Interviewer: The target is a CinA C-terminal domain-containing protein from Bacteroidales.

Target sequence: MKKADVQTRIGILLRERSETLSAAESCTGGQISHLVTMVSGSSSYYLGSVTSYAVAVKEKVLGVPAVTVERFGVVSSEVAAAMAEGVRALTGSTYSVSTTGLAEGGDERYPEGTVWIGACGPAGTRTRIYHCDLGRKGNIRRFARVALEFLEEYILENSK

Starting nanobody: EVQLLESGGGEVQPGGSLRLSCAASGFTIDDGEMSWYRQAPGKQREWVSEIFPSGITDYAESVKGRFTISRDNAKNTLYLQMSSLRAEDTAVYYCAKDDISELTEASFHWGQGTLVTVKP

A model of the two together, with the target as the first chain:
């Protein structure tokens, strides 16, 4: 039997539990939202997303503390966590997922293709770093898929 | 051992068609996401198309409507049907297997590539 896409598996899981999802996207630019909304019936569990591409949107809309951005940089576990927490609080979703990273061009700390992923839910916030080298568009698509795989792992571990 | 072997590249006139194949061994072609990438001389490798285990497909805007990704599960082979080819499509084309099932360490498997040249 063929393995279902991660966005489909998450949808089945959330429907069975009557739970909900939101996302905070930076480097993925809406690709997580795209994958999720491709699933028929996703409106029953997907509340929405914030594309917090600019630092100002992270701070003003998601409530990411300015000192966190200044101290740790926008591509950091700390900012990924704050983004996931912010969108979960804003939307009231059961879970949230976040991405902040470098689809093209590196910074002083991380090479191109680096992403920090956050997942937030009733058991707290977890983060993970991931790296790939696929060019801008490939990186964006891979980051979104890996973020959803991480979210699925989070949800399954919190069913206990 | 995962192996990917591309074929079907060659020279073609503008507006022409080619079909690329990627024979896979060491895994089942529909077990995960499969993709096509391309790299023109002096450029970064760029994503072209993908097919999910479900059979859902997606394409880069530059090739949408001209290229079709597909697979034959019985032959364990990925395809890229290219039509209305343009000079800008000249590149080495690679198939790729996405191996992130455990989230422990992502591993992309690449073929050696097949050259597509669109003549002026």
């Amino acid at each position: 039997m063929k393995k279902a896409d991660v966005q489909t598996r998450i949808g089945i899981l959330l429907r069975e539990r009557s739970e909900t999802l939101s996302a905070a996207e930076s480097c993925t630019g809406g690709q997580i939202s795209h994958l999720v909304t491709m699933v028929s019936g996703s409106s029953s569990y997907y509340l929405g997303s914030v594309t917090s591409y600019a630092v100002a949107v992270k701070e003003k809309v998601l409530g990411v503390p300015a000192v966190t951005v200044e101290r740790f940089g926008v591509v950091s576990s700390e900012v990924a966590a704050a983004m996931a927490e912010g969108v979960r609080a804003l939307t009231g979703s059961t879970y949230s997922v976040s991405t902040t990273g470098l689809a093209e061009g590196g910074d002083e700390r991380y090479p191109e293709g680096t992403v920090w992923i956050g997942a937030c839910g009733p058991a707290g916030t977890r983060t993970r770093i991931y790296h790939c080298d696929l060019g801008r568009k490939g990186n964006i698509r891979r980051f979104a898929r890996v973020a959803l795989e991480f979210l699925e792992e989070y949800i399954l571990e919190n069913s206990k | 051992e995962v192996q990917l072997l591309e074929s079907g590249g060659g020279e073609v006139q503008p507006g022409g068609s080619l079909r690329l194949s990627c024979a896979a061994s060491g895994f089942t072609i529909d077990d995960g996401e499969m993709s096509w990438y391309r790299q023109a001389p002096g450029k970064q490798r760029e994503w072209v198309s993908e097919i999910f285990p479900s059979g859902i497909t997606d394409y880069a805007e530059s090739v949408k409507g001209r290229f079709t990704i597909s697979r034959d599960n019985a032959k364990n082979t990925l395809y890229l049907q290219m039509s209305s080819l343009r000079a800008e499509d000249t590149a080495v084309y690679y198939c790729a297997k996405d191996d992130i099932s455990e989230l422990t360490e992502a591993s992309f498997h690449w073929g050696q590539g097949t050259l597509v040249t669109v003549k002026p």

All structures and effects on binding discussed here are computed, not measured.

Numbering sequentially along each chain, what do the binder mutations Ile56Asn in CDR2 and Glu105Asn in CDR3 do?

Designer: They are predicted to leave the stability of the complex about unchanged, so the starting design remains the baseline. Neither version docks convincingly, which leaves no contacts to interpret.

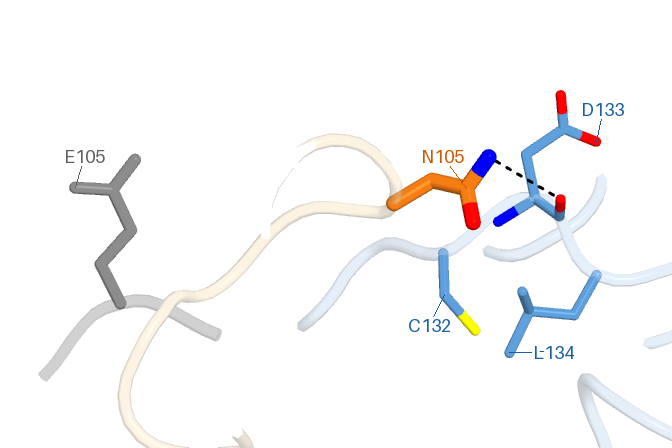
Glu105Asn near target Asp133 and Leu134, overlaid in the mutant's pose, with the old side chain gray, the new orange and target residues blue. Dashes in these pictures mark polar contacts in a single prediction; a bond that most other predictions lack is treated as absent in the text.

Interviewer: What about Ile56Met with Phe108Arg in CDR3?

Designer: This pair is predicted to destabilize the complex. Position 56 stays hydrophobic while 108 trades a ring for a charge, but without a reliable placement the cause is unclear.

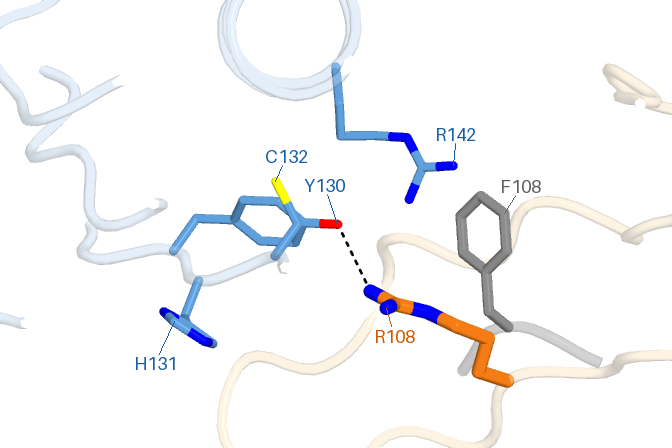
Phe108Arg, overlaid in the mutant's pose, near target Tyr130 and Arg142.

Interviewer: And Phe52Arg in CDR2 with Ile100Tyr in CDR3?

Designer: The prediction is again destabilization. Two hydrophobic side chains become more polar, though both models are too uncertain to show why that matters.

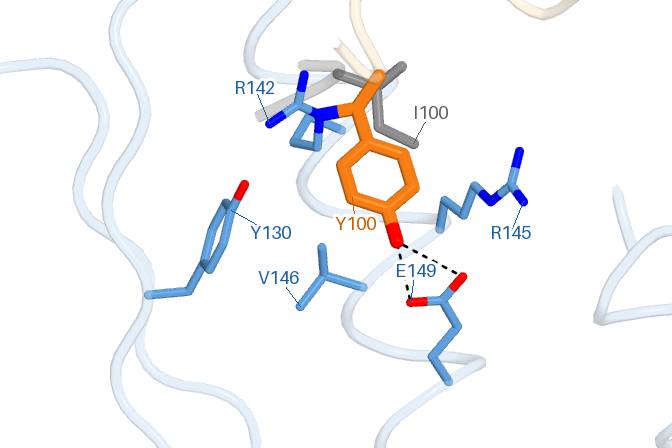
Ile100Tyr, overlaid in the mutant's pose, near target Arg145 and Val146.

Interviewer: How does Glu33Trp in CDR1 fare with Ala106Ser in CDR3?

Designer: This mutant is predicted to stabilize the complex greatly and becomes the baseline. The binder now has a well-defined position, with Trp33 against target Arg145 and Ser106 hydrogen-bonded to target Tyr130. An indole offers arginine a broad, electron-rich face, which may help, though the mutations arrive together.

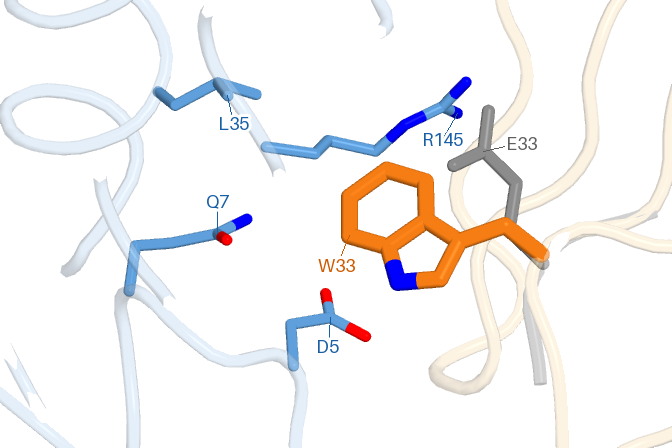
Glu33Trp with target Leu35 and Arg145.

Interviewer: What happens with Asp98Val and Thr104Arg, both in CDR3?

Designer: They are predicted to destabilize the complex severely. In the baseline, Asp98 forms salt bridges with target Arg142 and Arg145, and Thr104 touches target Arg128. The mutant has no dependable placement, plausibly because it removes an acid and adds a positive charge beside arginines.

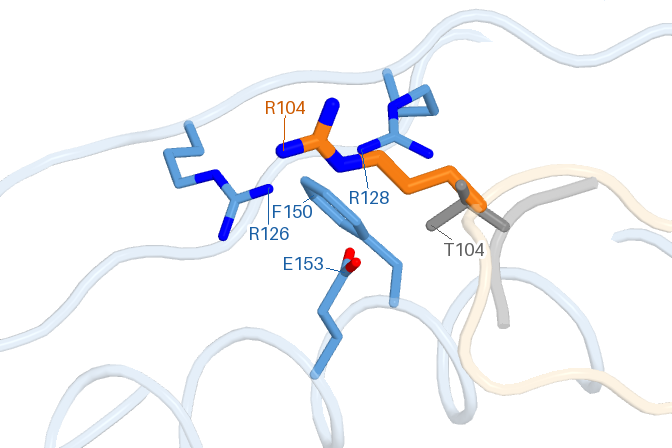
Thr104Arg, overlaid in the baseline's pose, near target Arg128 and Glu153.

Interviewer: Suppose Trp33Glu is paired with Phe108Leu?

Designer: A large destabilization is predicted, and the docking becomes uncertain. The baseline's Trp33 covers target Arg145, while Phe108 lies against target Leu134 and Arg142. Losing both rings may remove too much packing at once.

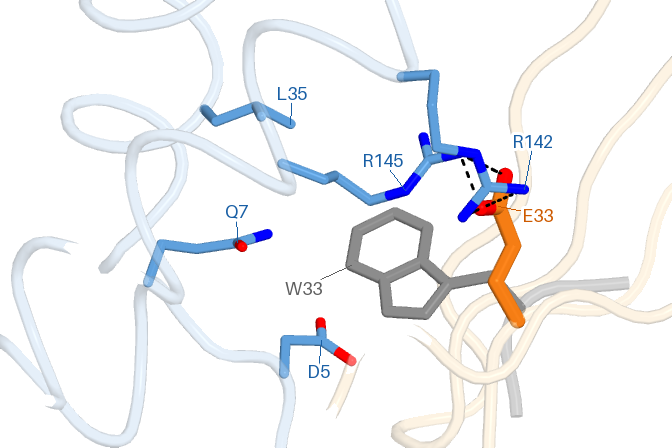
Trp33Glu with target Arg142 and Arg145.

Interviewer: And Trp33Glu with Glu102Asp in CDR3?

Designer: That is predicted to destabilize the complex. Glu33 still touches target Arg145 and adds a salt bridge, but binder Phe52 loses contact with target Met38. Neither residue at 102 engages the target consistently, which suggests the charge pair cannot replace tryptophan's bulk.

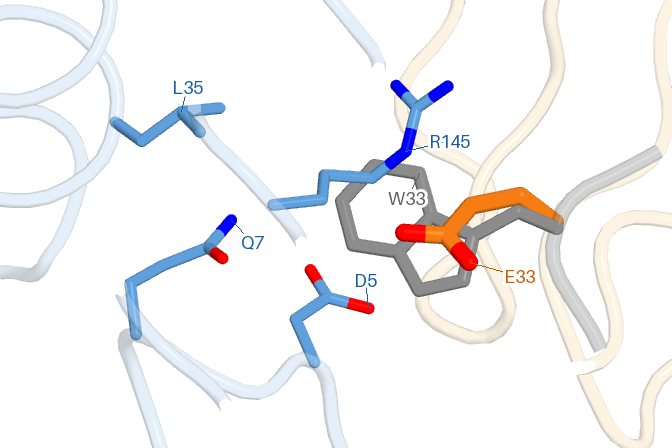
Trp33Glu with target Leu35 and Arg145.

Interviewer: What do Phe52Tyr and Ser54Asn do in CDR2?

Designer: They are predicted to destabilize the complex sharply. Phe52 contacts target Asp5, Leu35 and Met38, whereas Tyr52 keeps only Leu35. Ser54 holds target Asp5 through both backbone and side-chain hydrogen bonds, and Asn54 loses the backbone one. The loop seems to sit less snugly.

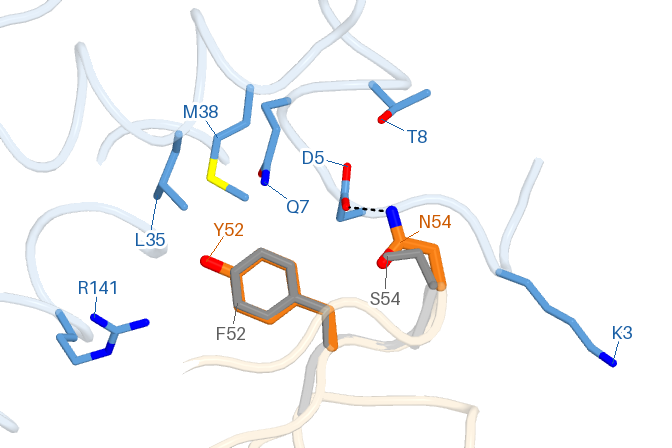
Phe52Tyr and Ser54Asn with target Asp5, Leu35 and Met38.

Interviewer: How about Asp30Arg in CDR1 with Thr104Lys?

Designer: Strong destabilization is predicted, with no trustworthy binding position. The acid that paired with target Lys2 becomes a base, and lysine replaces the threonine beside target Arg128. Repulsion at either site could be responsible.

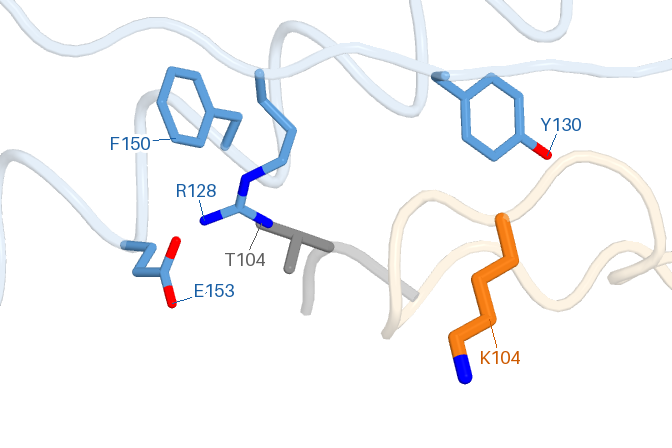
Thr104Lys, overlaid in the baseline's pose, near target Arg128 and Phe150.

Interviewer: What if Trp33Glu accompanies Pro53Trp in CDR2?

Designer: The mutant is predicted to destabilize the complex. Pro53 only grazes the target, while Trp53 spreads over target Lys2 through Asp5 and hydrogen-bonds to the Lys3 backbone. Glu33 again pairs with target Arg145. However, binder Ser54 loses both bonds to target Asp5, so the added surface apparently comes at a price.

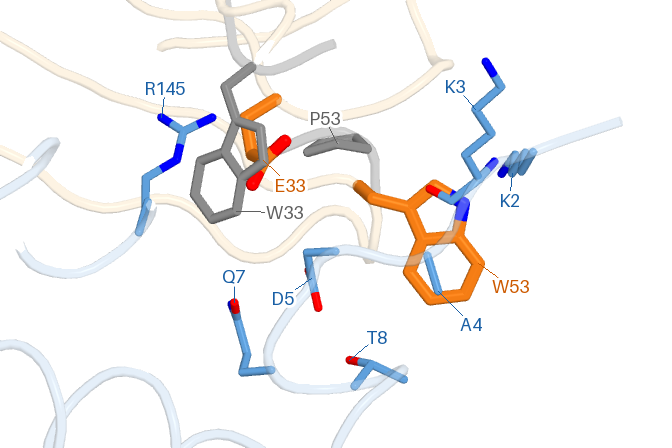
Pro53Trp and Trp33Glu with target Lys3, Asp5 and Arg145.

Interviewer: And Phe52Tyr with Asp58Glu, also in CDR2?

Designer: Together they are predicted to stabilize the complex greatly, giving a new baseline. Tyr52 retains phenylalanine's contacts with target Asp5, Leu35 and Met38. Glu58 keeps aspartate's salt bridge to target Arg141 and, one carbon longer, also hydrogen-bonds to target His34. Since tyrosine fits here, the earlier loss may owe more to Ser54Asn.

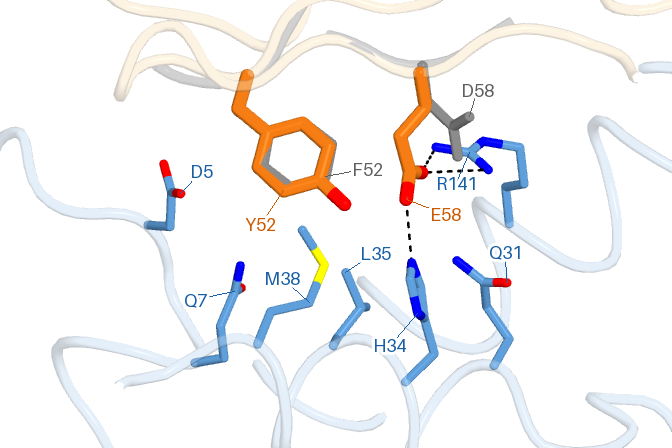
Phe52Tyr and Asp58Glu with target His34, Met38 and Arg141.

Interviewer: What comes of Ser101Thr and Phe108Ile in CDR3?

Designer: Stabilization is predicted, and both join the baseline. Position 101 has no lasting contact either way, and Ile108, like phenylalanine, rests on target Leu134 and Arg142. Backbone hydrogen bonds now link binder Asp98 to target Arg142 and Arg145, and binder Asp99 to Arg142. The loop may settle better, outweighing binder Glu50's lost salt bridge to Arg145.

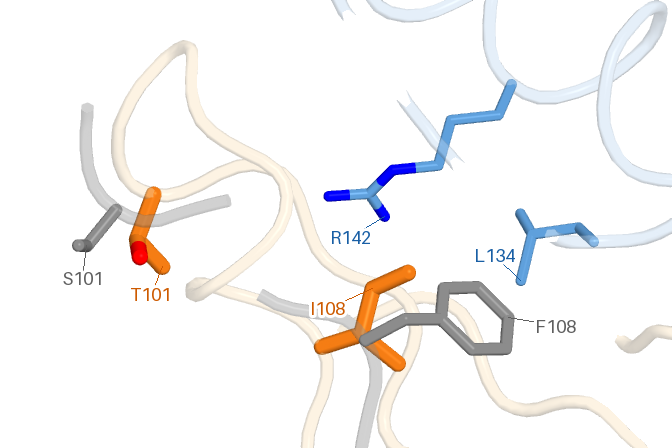
Phe108Ile and Ser101Thr with target Leu134 and Arg142.

Interviewer: How do Trp33Pro and Glu105Lys compare?

Designer: They are predicted to destabilize the complex heavily. Pro33 still meets target Arg145, and position 105 still only brushes target Tyr130. Despite gains elsewhere, binder Asp30 loses its salt bridge to target Lys2, and binder Ser54 its bonds to target Asp5. The small, rigid proline may shift these loops.

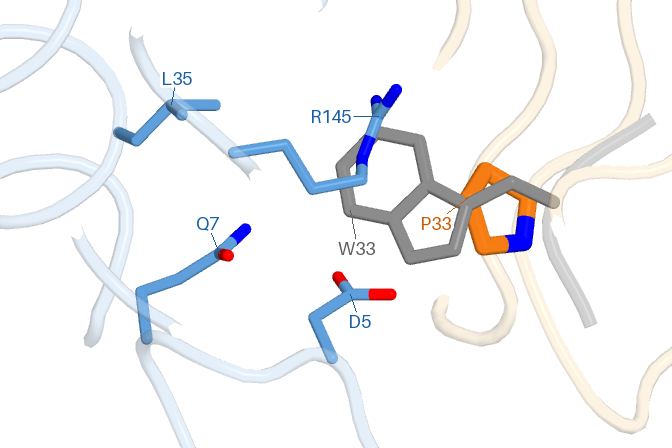
Trp33Pro with target Asp5 and Arg145.

Interviewer: What about Pro53Trp with Asp99Gln in CDR3?

Designer: Destabilization is the prediction. Trp53 covers target Lys3 through Asp5, more than proline does, and adds a backbone hydrogen bond. But binder positions 98 and 99 lose their backbone bonds to target Arg142, and binder Tyr52 leaves target Asp5. Those losses may outweigh the gains.

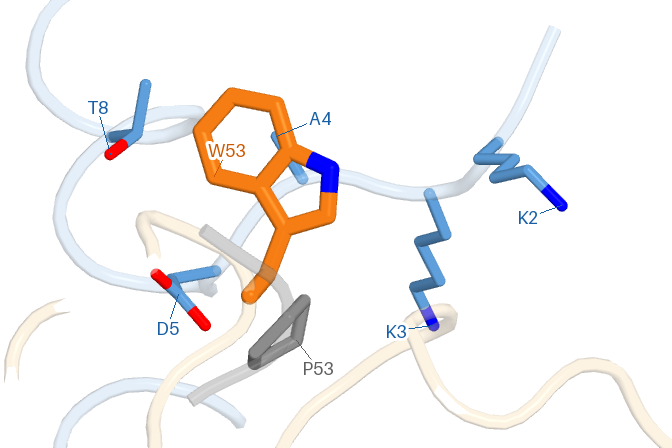
Pro53Trp with target Lys3, Ala4 and Asp5.

Interviewer: And Leu103Trp with Ile108Tyr in CDR3?

Designer: These are predicted to destabilize the complex. Trp103 keeps leucine's contacts with target Glu149 and Phe150 and adds Arg128 and Val146, while Tyr108 keeps isoleucine's partners. Yet binder Asp98 loses its backbone bonds to target Arg142 and Arg145, perhaps because the larger rings displace the loop.

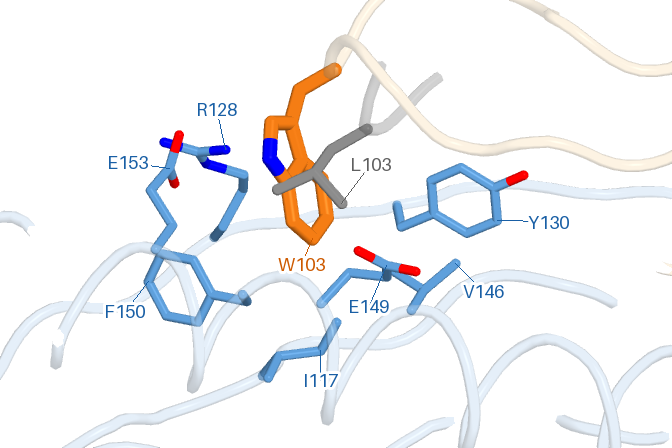
Leu103Trp with target Arg128, Glu149 and Phe150.

Interviewer: What do Ile100Leu and Glu105Met do?

Designer: The pair is predicted to destabilize the complex. Leu100 stays against target Arg142, Arg145 and Glu149 but loses Val146, and Met105, like glutamate, hardly reaches target Tyr130. Binder Glu50 regains its bridge to Arg145, but binder Asp98 and Asp99 lose their backbone bonds. Isoleucine's branching may seat the loop better.

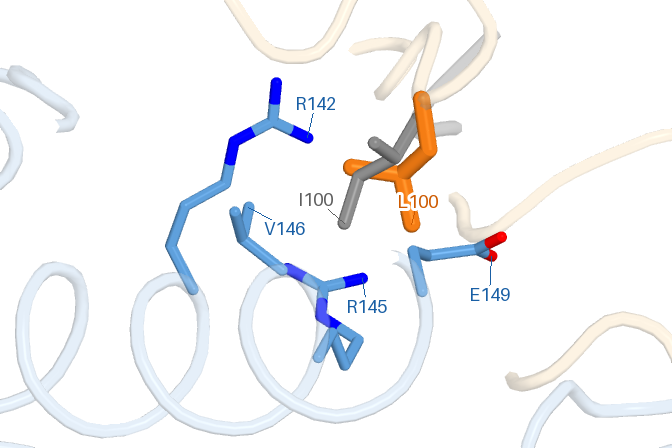
Ile100Leu with target Arg142, Val146 and Glu149.

Interviewer: Which design is best overall?

Designer: The one carrying Glu33Trp, Phe52Tyr, Asp58Glu, Ser101Thr, Ala106Ser and Phe108Ile. Its interface is confidently modelled, and its complex is predicted to be far more stable than the starting one.

Final sequence: EVQLLESGGGEVQPGGSLRLSCAASGFTIDDGWMSWYRQAPGKQREWVSEIYPSGITEYAESVKGRFTISRDNAKNTLYLQMSSLRAEDTAVYYCAKDDITELTESSIHWGQGTLVTVKP

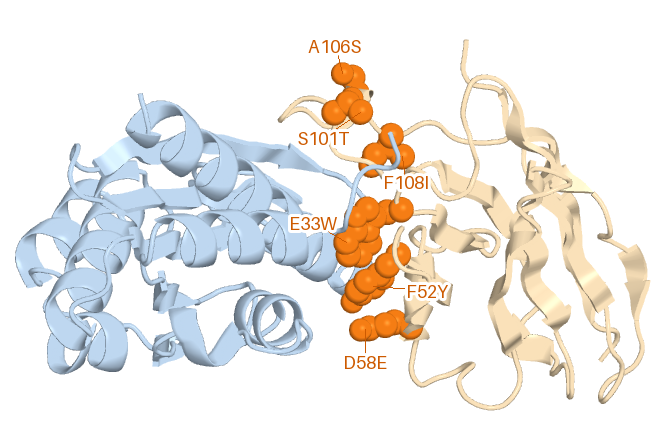
The final complex, with the target pale blue, the binder pale orange and mutated side chains as orange spheres.

Interviewer: So what does this target want from a binder?

Designer: The predictions favor acids facing its basic residues: binder Glu50 and Glu58 at target Arg141, Asp98 at target Arg142 and Arg145, and Asp30 at target Lys2. They also favor aromatic packing, with Trp33 on target Arg145 and Tyr52 on target Leu35 and Met38, beside a small Ser54 bonding to target Asp5.

In CDR3, the preferred side chains are aliphatic: Ile100 and Leu103 along the target's arginine-rich helix, and Ile108 at target Leu134. The binder's framework adds packing through Tyr37, Trp47 and Trp110.

The predictions disfavor positive charges at binder positions 30 and 104, replacing Trp33 or Asp98, and tryptophan at 53 or 103, though paired mutations leave individual blame uncertain. Extra contact does not appear to pay when it costs the hydrogen bonds of binder Ser54, Asp98 or Asp99.